The target is Mediator of RNA polymerase II transcription subunit 26 from Obtectomera, possibly a single domain of it.

Target sequence: MSNNAHELSNRLLNALDNNYNVVDMHTVNEIISVLERINITKELLETTRLGKHVNELRRKTTDPTLARRAKVLVKRWRDLVIPSVASPGHTGTMIN

Starting nanobody (VHH), numbered sequentially along the chain: EVQLVESGGGLVQAGGSLRLSCVASGIDFETVYQAWYRQPPGNERDWVATIIGGVIKYADSVKGRFTVSRDNAKNTLYLQMNSLEPEDTATYYCWDYDQFIWGQGTLVTVSS

Computed backbone of the complex, before any changes:
Amino acid sequence: MSNNAHELSNRLLNALDNNYNVVDMHTVNEIISVLERINITKELLETTRLGKHVNELRRKTTDPTLARRAKVLVKRWRDLVIPSVASPGHTGTMIN
Amino acid sequence: EVQLVESGGGLVQAGGSLRLSCVASGIDFETVYQAWYRQPPGNERDWVATIIGGVIKYADSVKGRFTVSRDNAKNTLYLQMNSLEPEDTATYYCWDYDQFIWGQGTLVTVSS
Repeated sequence: MSNNAHELSNRLLNALDNNYNVVDMHTVNEIISVLERINITKELLETTRLGKHVNELRRKTTDPTLARRAKVLVKRWRDLVIPSVASPGHTGTMIN
Repeated sequence: EVQLVESGGGLVQAGGSLRLSCVASGIDFETVYQAWYRQPPGNERDWVATIIGGVIKYADSVKGRFTVSRDNAKNTLYLQMNSLEPEDTATYYCWDYDQFIWGQGTLVTVSS
């Protein structure tokens, strides 16, 4: 699982040029589709550059379909990494 | 391109105060989803505080002593730390939930 996240990140970058233009559309589509299906962990997002690279793809790509798919992924992953203790009511009324 | 840079750490005596800064560059200001974490020497990284869409939450261990604020014009997140204790000694990190990046950290050492 963890090695897959690093490998997916490297494969994604190798399928793009320095301006995030698609060099290998088949590989980009394959990688994005894998990312849409897997249950990536909070720990992998916090310790790898996968989230950063997908977010840079969202920001910089000129392909509107890829930008939209990347935006959905980034939002889902953001919700995963936000600590539950940051939510209202987590501490309840445990006073003392 | 997108970067978070913490500053303001240093050596302070117990009971003292420090203000940490986290300057963000290359980030759109639409929504701010950021946090402070800290890693004590030899220990795991612990959550300190978040700011999510204007709502600020704190870990129980820092409530009443630490305050988060933000200067939107400077794209800077602050952590005001008062009544510092030796257990607050740690490297303090800024995290962005939308960019999935950490800053490099700033060391705070609280001496007794």

All structures and outcomes below are computed, and none has been tested in the laboratory.

The first mutant combines p.Gly26Glu, p.Tyr97Asp and p.Phe100Tyr, and is expected to be a much weaker binder than the parent sequence, the best design so far. In the parent's CDR3, Tyr97 rests against target Arg78, Val81, Ile82 and Pro83, and Phe100 against target Gly51, Val74, Trp77 and Arg78, while Gly26 in CDR1 only grazes target Arg59. The mutant has no reliable placement, perhaps because a charge and a hydroxyl suit this largely nonpolar surface poorly.

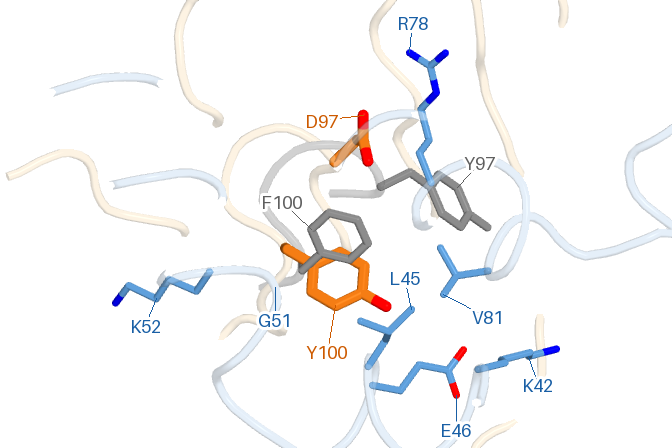
Binder edits p.Phe100Tyr and p.Tyr97Asp, overlaid on the parent's pose near target Leu45, Gly51, Arg78 and Val81, with old side chains gray, new ones orange and target residues blue. Throughout, dashed lines are the polar contacts of just the one model drawn; a bond that most other predictions lack is treated as absent in the text.

With p.Tyr33Trp and p.Phe100Arg, the modelled interaction gets much weaker. The parent's Tyr33, in CDR1, lies against target Arg78. Tryptophan adds bulk there, and arginine brings charge to the Phe100 site; either could explain why no dependable pose emerges.

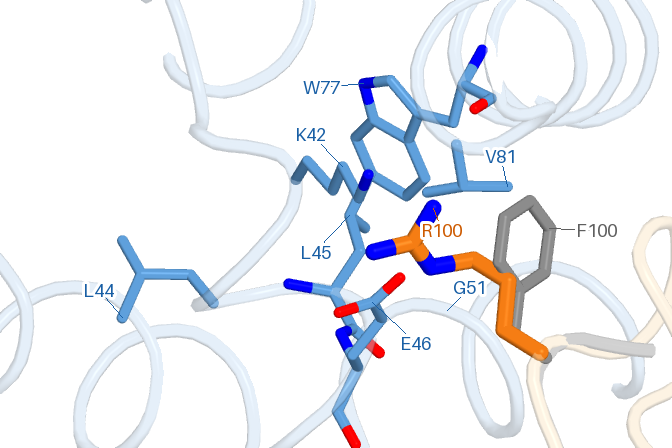
Binder edit p.Phe100Arg, overlaid on the parent's pose near target Leu45, Gly51, Trp77 and Val81.

Pairing p.Lys57Tyr with p.Phe100Leu gives a large predicted loss. Binder Lys57, in CDR2, touches target Ala86 in the parent, but the mutant's contacts are uncertain. Leucine is nonpolar without being flat, so ring shape may matter at position 100, although the CDR2 edit could also be responsible.

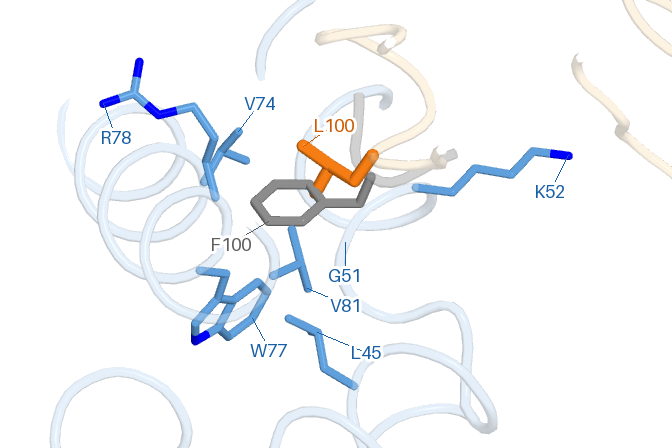
Binder edit p.Phe100Leu near target Gly51, Val74, Trp77 and Arg78.

The edits p.Trp95Asp and p.Asp98Asn are predicted to weaken binding. In the parent's CDR3, Trp95 leans on target Glu46 and Asp98 forms a salt bridge with target Arg78. No trustworthy pose results, plausibly because one edit puts an acid beside an acid and the other neutralizes the bridge.

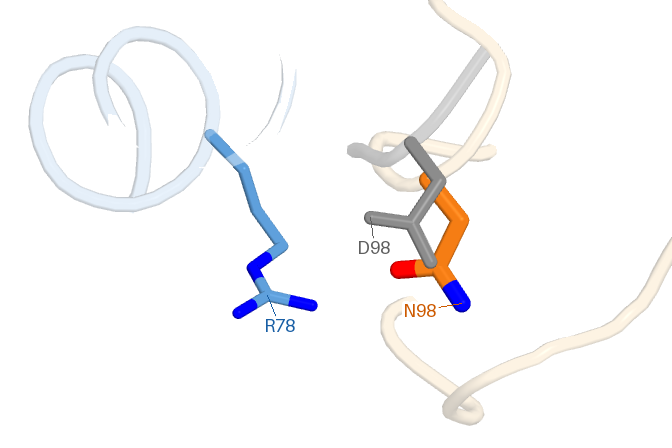
Binder edit p.Asp98Asn, overlaid on the parent's pose beside target Arg78.

For p.Tyr97Lys, p.Asp98Gln and p.Phe100Tyr, the predicted effect is strongly negative. The mutant cannot be placed with confidence. Lysine brings positive charge toward target Arg78 just as the binder loses the acid that paired with it, and the ring at position 100 gains a hydroxyl, so several explanations are possible.

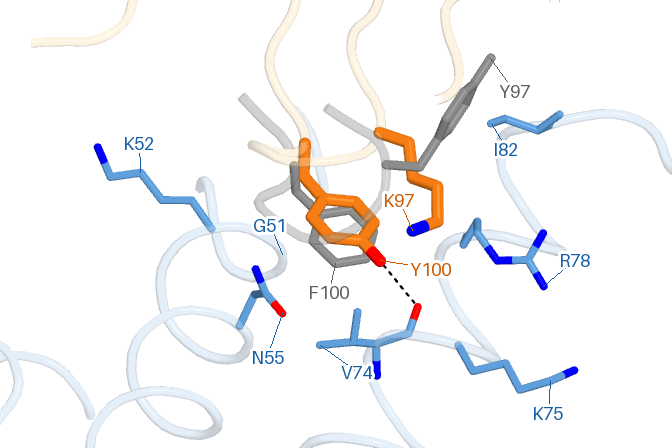
Binder edits p.Phe100Tyr and p.Tyr97Lys near target Gly51, Val74, Arg78 and Ile82.

Combining p.Asp28Thr with p.Asp98Pro gives a large predicted gain, and this mutant becomes the parent sequence. Binder position 28, in CDR1, has no stable contact before or after. At position 98, the salt bridge to target Arg78 gives way to a backbone hydrogen bond with the same residue. The pose shifts, separating binder Tyr33, Trp47 and Phe100 from target Arg78, Pro83 and Val74, respectively. These contacts do not explain the gain, though proline may stiffen CDR3 in a useful shape.

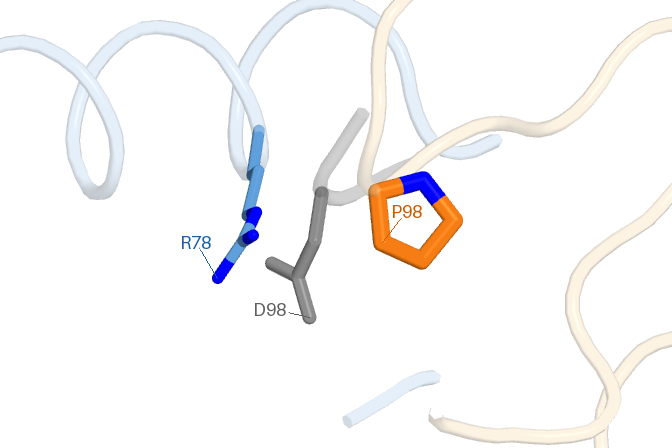
Binder edit p.Asp98Pro beside target Arg78.

The mutant carrying p.Tyr33Phe and p.Phe100Tyr is expected to be a far weaker binder. In the new parent, Tyr33 only brushes target Ile82, whereas Phe100 sits against target Gly51, Trp77, Arg78 and Val81. Removing one hydroxyl and adding another leaves no reliable pose. Suspicion falls on position 100, where a buried hydroxyl might lack a partner.

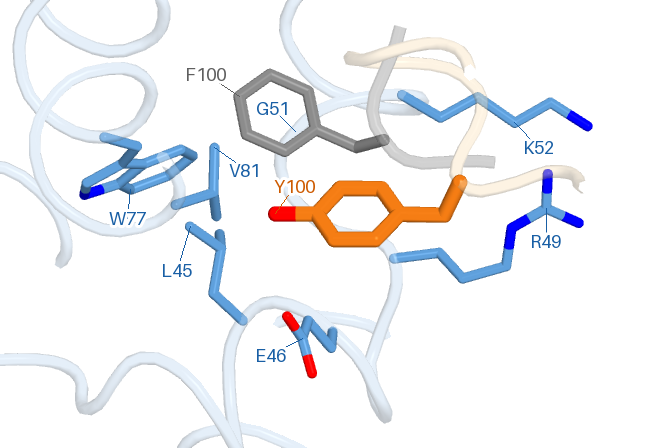
Binder edit p.Phe100Tyr near target Leu45, Gly51, Trp77 and Val81.

Together, p.Val55Ala, p.Tyr97Arg and p.Phe100Ile are predicted to weaken binding greatly. Binder Val55, in CDR2, has no lasting contact, but Tyr97 covers target Val81, Ile82 and Pro83. The mutant's placement is uncertain, probably because a charged chain and a branched one replace the two rings on the target's nonpolar patch.

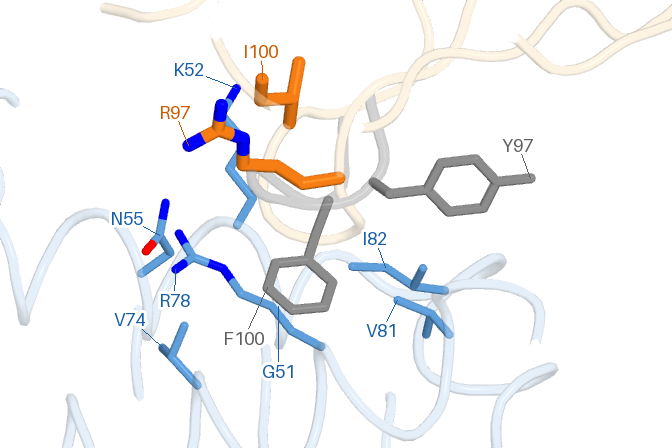
Binder edits p.Tyr97Arg and p.Phe100Ile, overlaid on the parent's pose near target Gly51, Arg78, Val81 and Ile82.

With p.Tyr33Phe and p.Phe100Arg, the predicted loss is large. Again no dependable pose is found. Binder Tyr33 has little contact to lose, so the likelier cause is a positive charge where Phe100 met target Trp77, Arg78 and Val81.

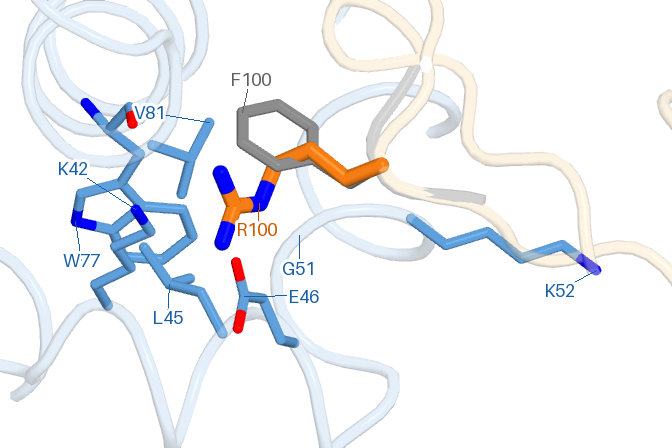
Binder edit p.Phe100Arg, overlaid on the parent's pose near target Leu45, Gly51, Trp77 and Val81.

The modelled interaction gets stronger with p.Gly53Lys, p.Pro98Glu and p.Gln99Trp, and all three pass into the parent sequence. Binder position 53, in CDR2, stays without a steady partner. Where Pro98 made a backbone hydrogen bond to target Arg78, Glu98 lies along that arginine, forms a salt bridge with it and makes a backbone hydrogen bond to target Asn55. Binder Gln99 had hydrogen-bonded to Asn55; Trp99 instead spreads over target Asn55, Glu56 and Arg59. The pose shifts, and binder Tyr33 regains target Arg78. Charge pairing and the broad indole surface may both contribute.

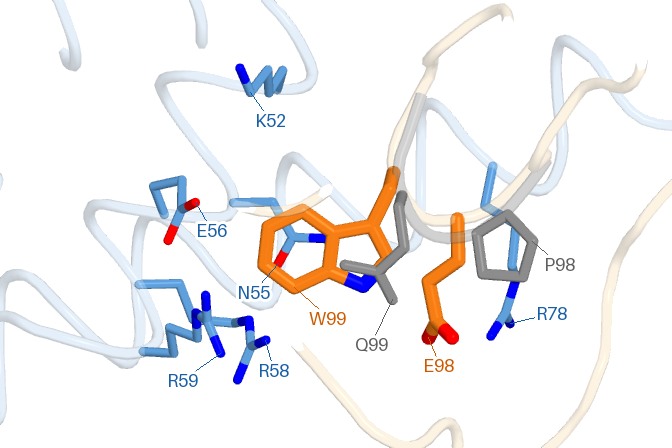
Binder edits p.Gln99Trp and p.Pro98Glu near target Asn55, Glu56, Arg59 and Arg78.

The predicted effect of p.Phe100His with p.Ile101Ser is strongly negative. Binder His100 keeps target Gly51, Trp77 and Val81 and hydrogen-bonds to the Val74 backbone, but loses Leu45 and Arg78. In CDR3, Ile101 rested on target Lys52, whereas Ser101 only skims Arg49 and Lys52. Binder Trp99 leaves target Glu56, and framework Trp102 loses its hydrogen bond to the backbone of target Glu46. New contacts from the binder's N terminus and Arg45 apparently cannot replace the lost nonpolar packing.

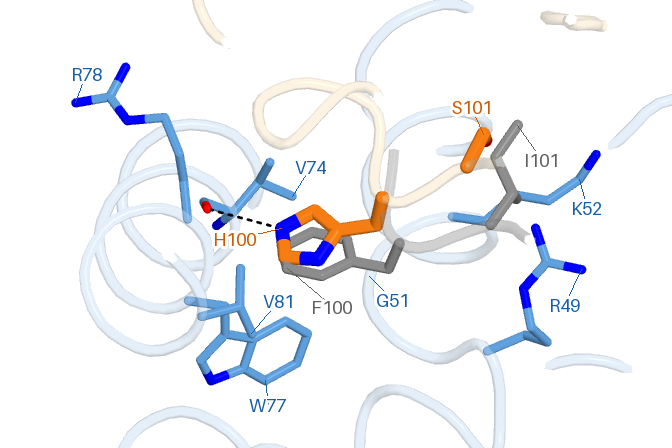
Binder edits p.Phe100His and p.Ile101Ser near target Gly51, Lys52, Val74 and Trp77.

A mutant with p.Gly26Tyr, p.Tyr33Glu and p.Tyr97Ser is expected to bind much more weakly. It adopts a different pose, losing the backbone hydrogen bond between binder Gly26 and target Arg59. Binder Tyr33 had hydrogen-bonded to target Arg78 and touched Ile82; Glu33 instead hydrogen-bonds to Asn55 and pairs with Arg58. Binder Ser97 abandons target Val81, Ile82 and Pro83 and scarcely reaches Lys52 and Asn55. The new polar bonds seem a poor exchange for two rings.

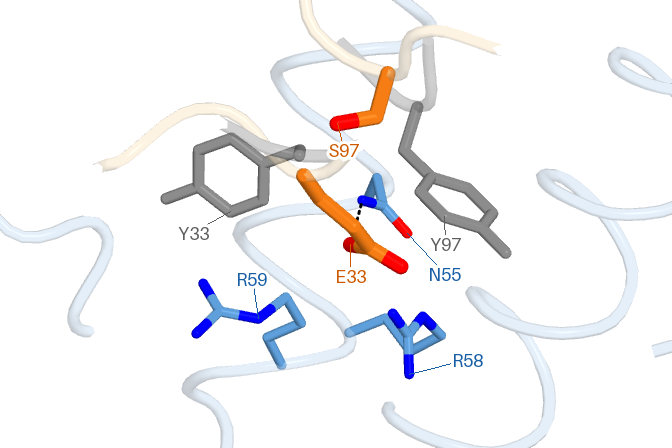
Binder edits p.Tyr33Glu and p.Tyr97Ser near target Asn55, Arg58 and Arg59, with the parent overlaid on the new pose.

The CDR1 edits p.Phe29Gly and p.Val32Thr are predicted to strengthen binding, and both join the parent sequence. Neither position holds a steady contact before or after. Elsewhere, framework Trp47 gains target Pro83 and Val85, and CDR2 Thr50 gains target Ala86. The effect appears indirect, perhaps through a change in loop shape that seats the binder better.

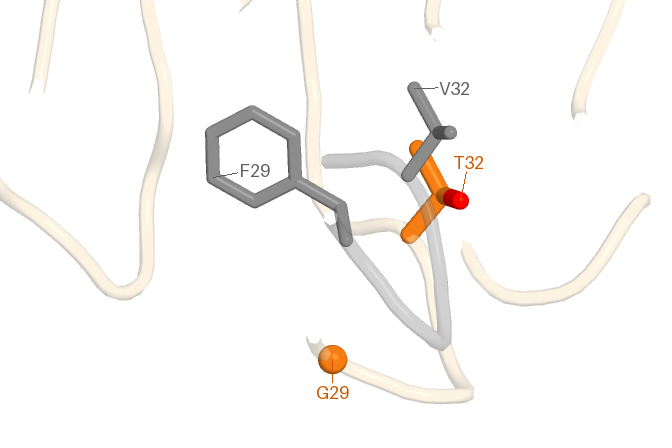
Binder edits p.Phe29Gly and p.Val32Thr, with no target residue near enough to be drawn.

A large predicted loss follows p.Tyr97Asp, p.Trp99Lys and p.Phe100Arg. The binder takes a different pose, in which Asp97 trades the target's nonpolar patch for salt bridges with Arg49 and Lys52. Binder Lys99 has no stable partner, and Arg100 moves to target Tyr20 and the backbone of Leu13, Asp17 and Asn18. The three rings probably held CDR3 at its original site.

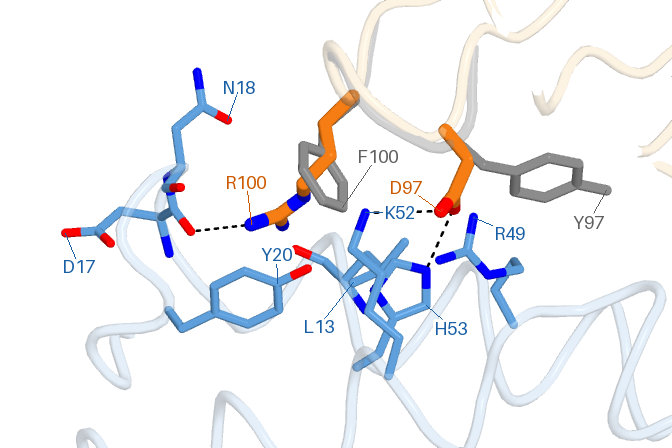
Binder edits p.Phe100Arg and p.Tyr97Asp near target Asp17, Tyr20, Arg49 and Lys52, with the parent overlaid on the new pose.

With p.Glu98Asp and p.Trp99Lys, the modelled interaction becomes far weaker. Binder Asp98 keeps the salt bridge to target Arg78, but not the packing or the bond to Asn55. Binder Lys99 merely grazes target Lys52 and Asn55, where tryptophan covered Asn55, Glu56 and Arg59. Binder Gly26 and Tyr33 also lose their hydrogen bonds, despite some new packing elsewhere. A salt bridge alone seems unable to stand in for that broader fit.

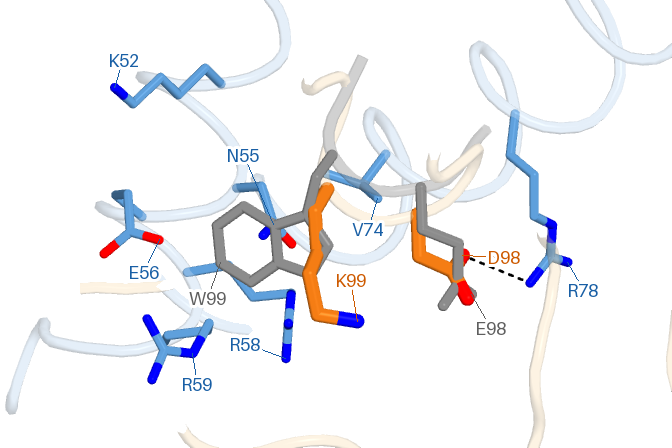
Binder edits p.Trp99Lys and p.Glu98Asp near target Asn55, Glu56, Arg59 and Arg78.

For p.Thr28Trp, p.Lys53Arg and p.Phe100Pro, the predicted effect is strongly negative. Binder Thr28 only brushes target Arg59, and Lys53 has no steady contact. No reliable pose remains, most plausibly because proline constrains the backbone and removes the ring that met target Gly51, Trp77, Arg78 and Val81.

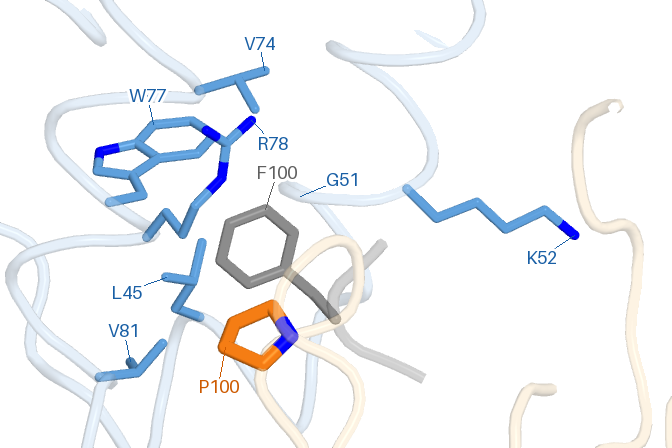
Binder edit p.Phe100Pro near target Gly51, Trp77, Arg78 and Val81.

The best design overall carries p.Asp28Thr, p.Phe29Gly, p.Val32Thr, p.Gly53Lys, p.Asp98Glu and p.Gln99Trp relative to the start. It is expected to be a much stronger binder, and its interface is modelled with confidence.

Final sequence: EVQLVESGGGLVQAGGSLRLSCVASGITGETTYQAWYRQPPGNERDWVATIIKGVIKYADSVKGRFTVSRDNAKNTLYLQMNSLEPEDTATYYCWDYEWFIWGQGTLVTVSS

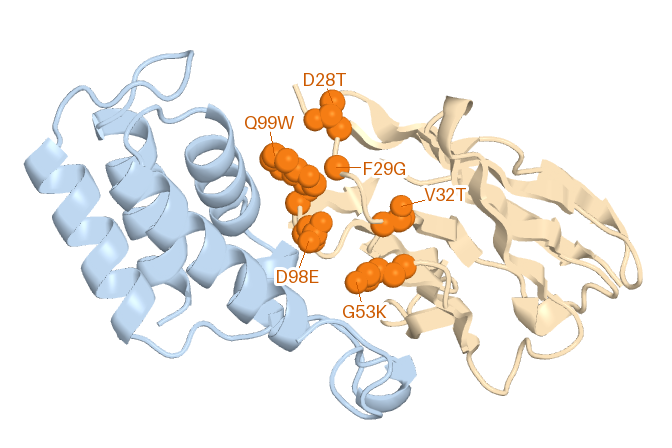
The whole final complex, with the target pale blue, the binder pale orange and side chains that differ from the start as orange spheres.

The predictions favor an aromatic CDR3 against this target's helices. Binder position 100 appears to need phenylalanine, facing target Gly51, Trp77, Arg78 and Val81, and position 97 a ring such as tyrosine, covering Val81, Ile82 and Pro83. Every mutant altering either shows a predicted loss, though always alongside other edits. Tryptophan at binder position 99 suits target Asn55, Glu56 and Arg59. Glutamate at 98 and tyrosine at 33 engage target Arg78, although the predicted gain in the proline mutant suggests that the salt bridge is optional.

Around this core, the favored design keeps Trp95 and Trp102 at target Glu46, Ile101 at target Lys52 and Gly26 at target Arg59, while binder Trp47, Thr50, Ile52 and Lys57 cover the target's stretch from Ile82 to Pro88. CDR1 positions without direct contacts are also worth varying. The predictions argue against replacing the CDR3 rings with charged, small or more polar side chains, even when doing so creates new salt bridges or hydrogen bonds.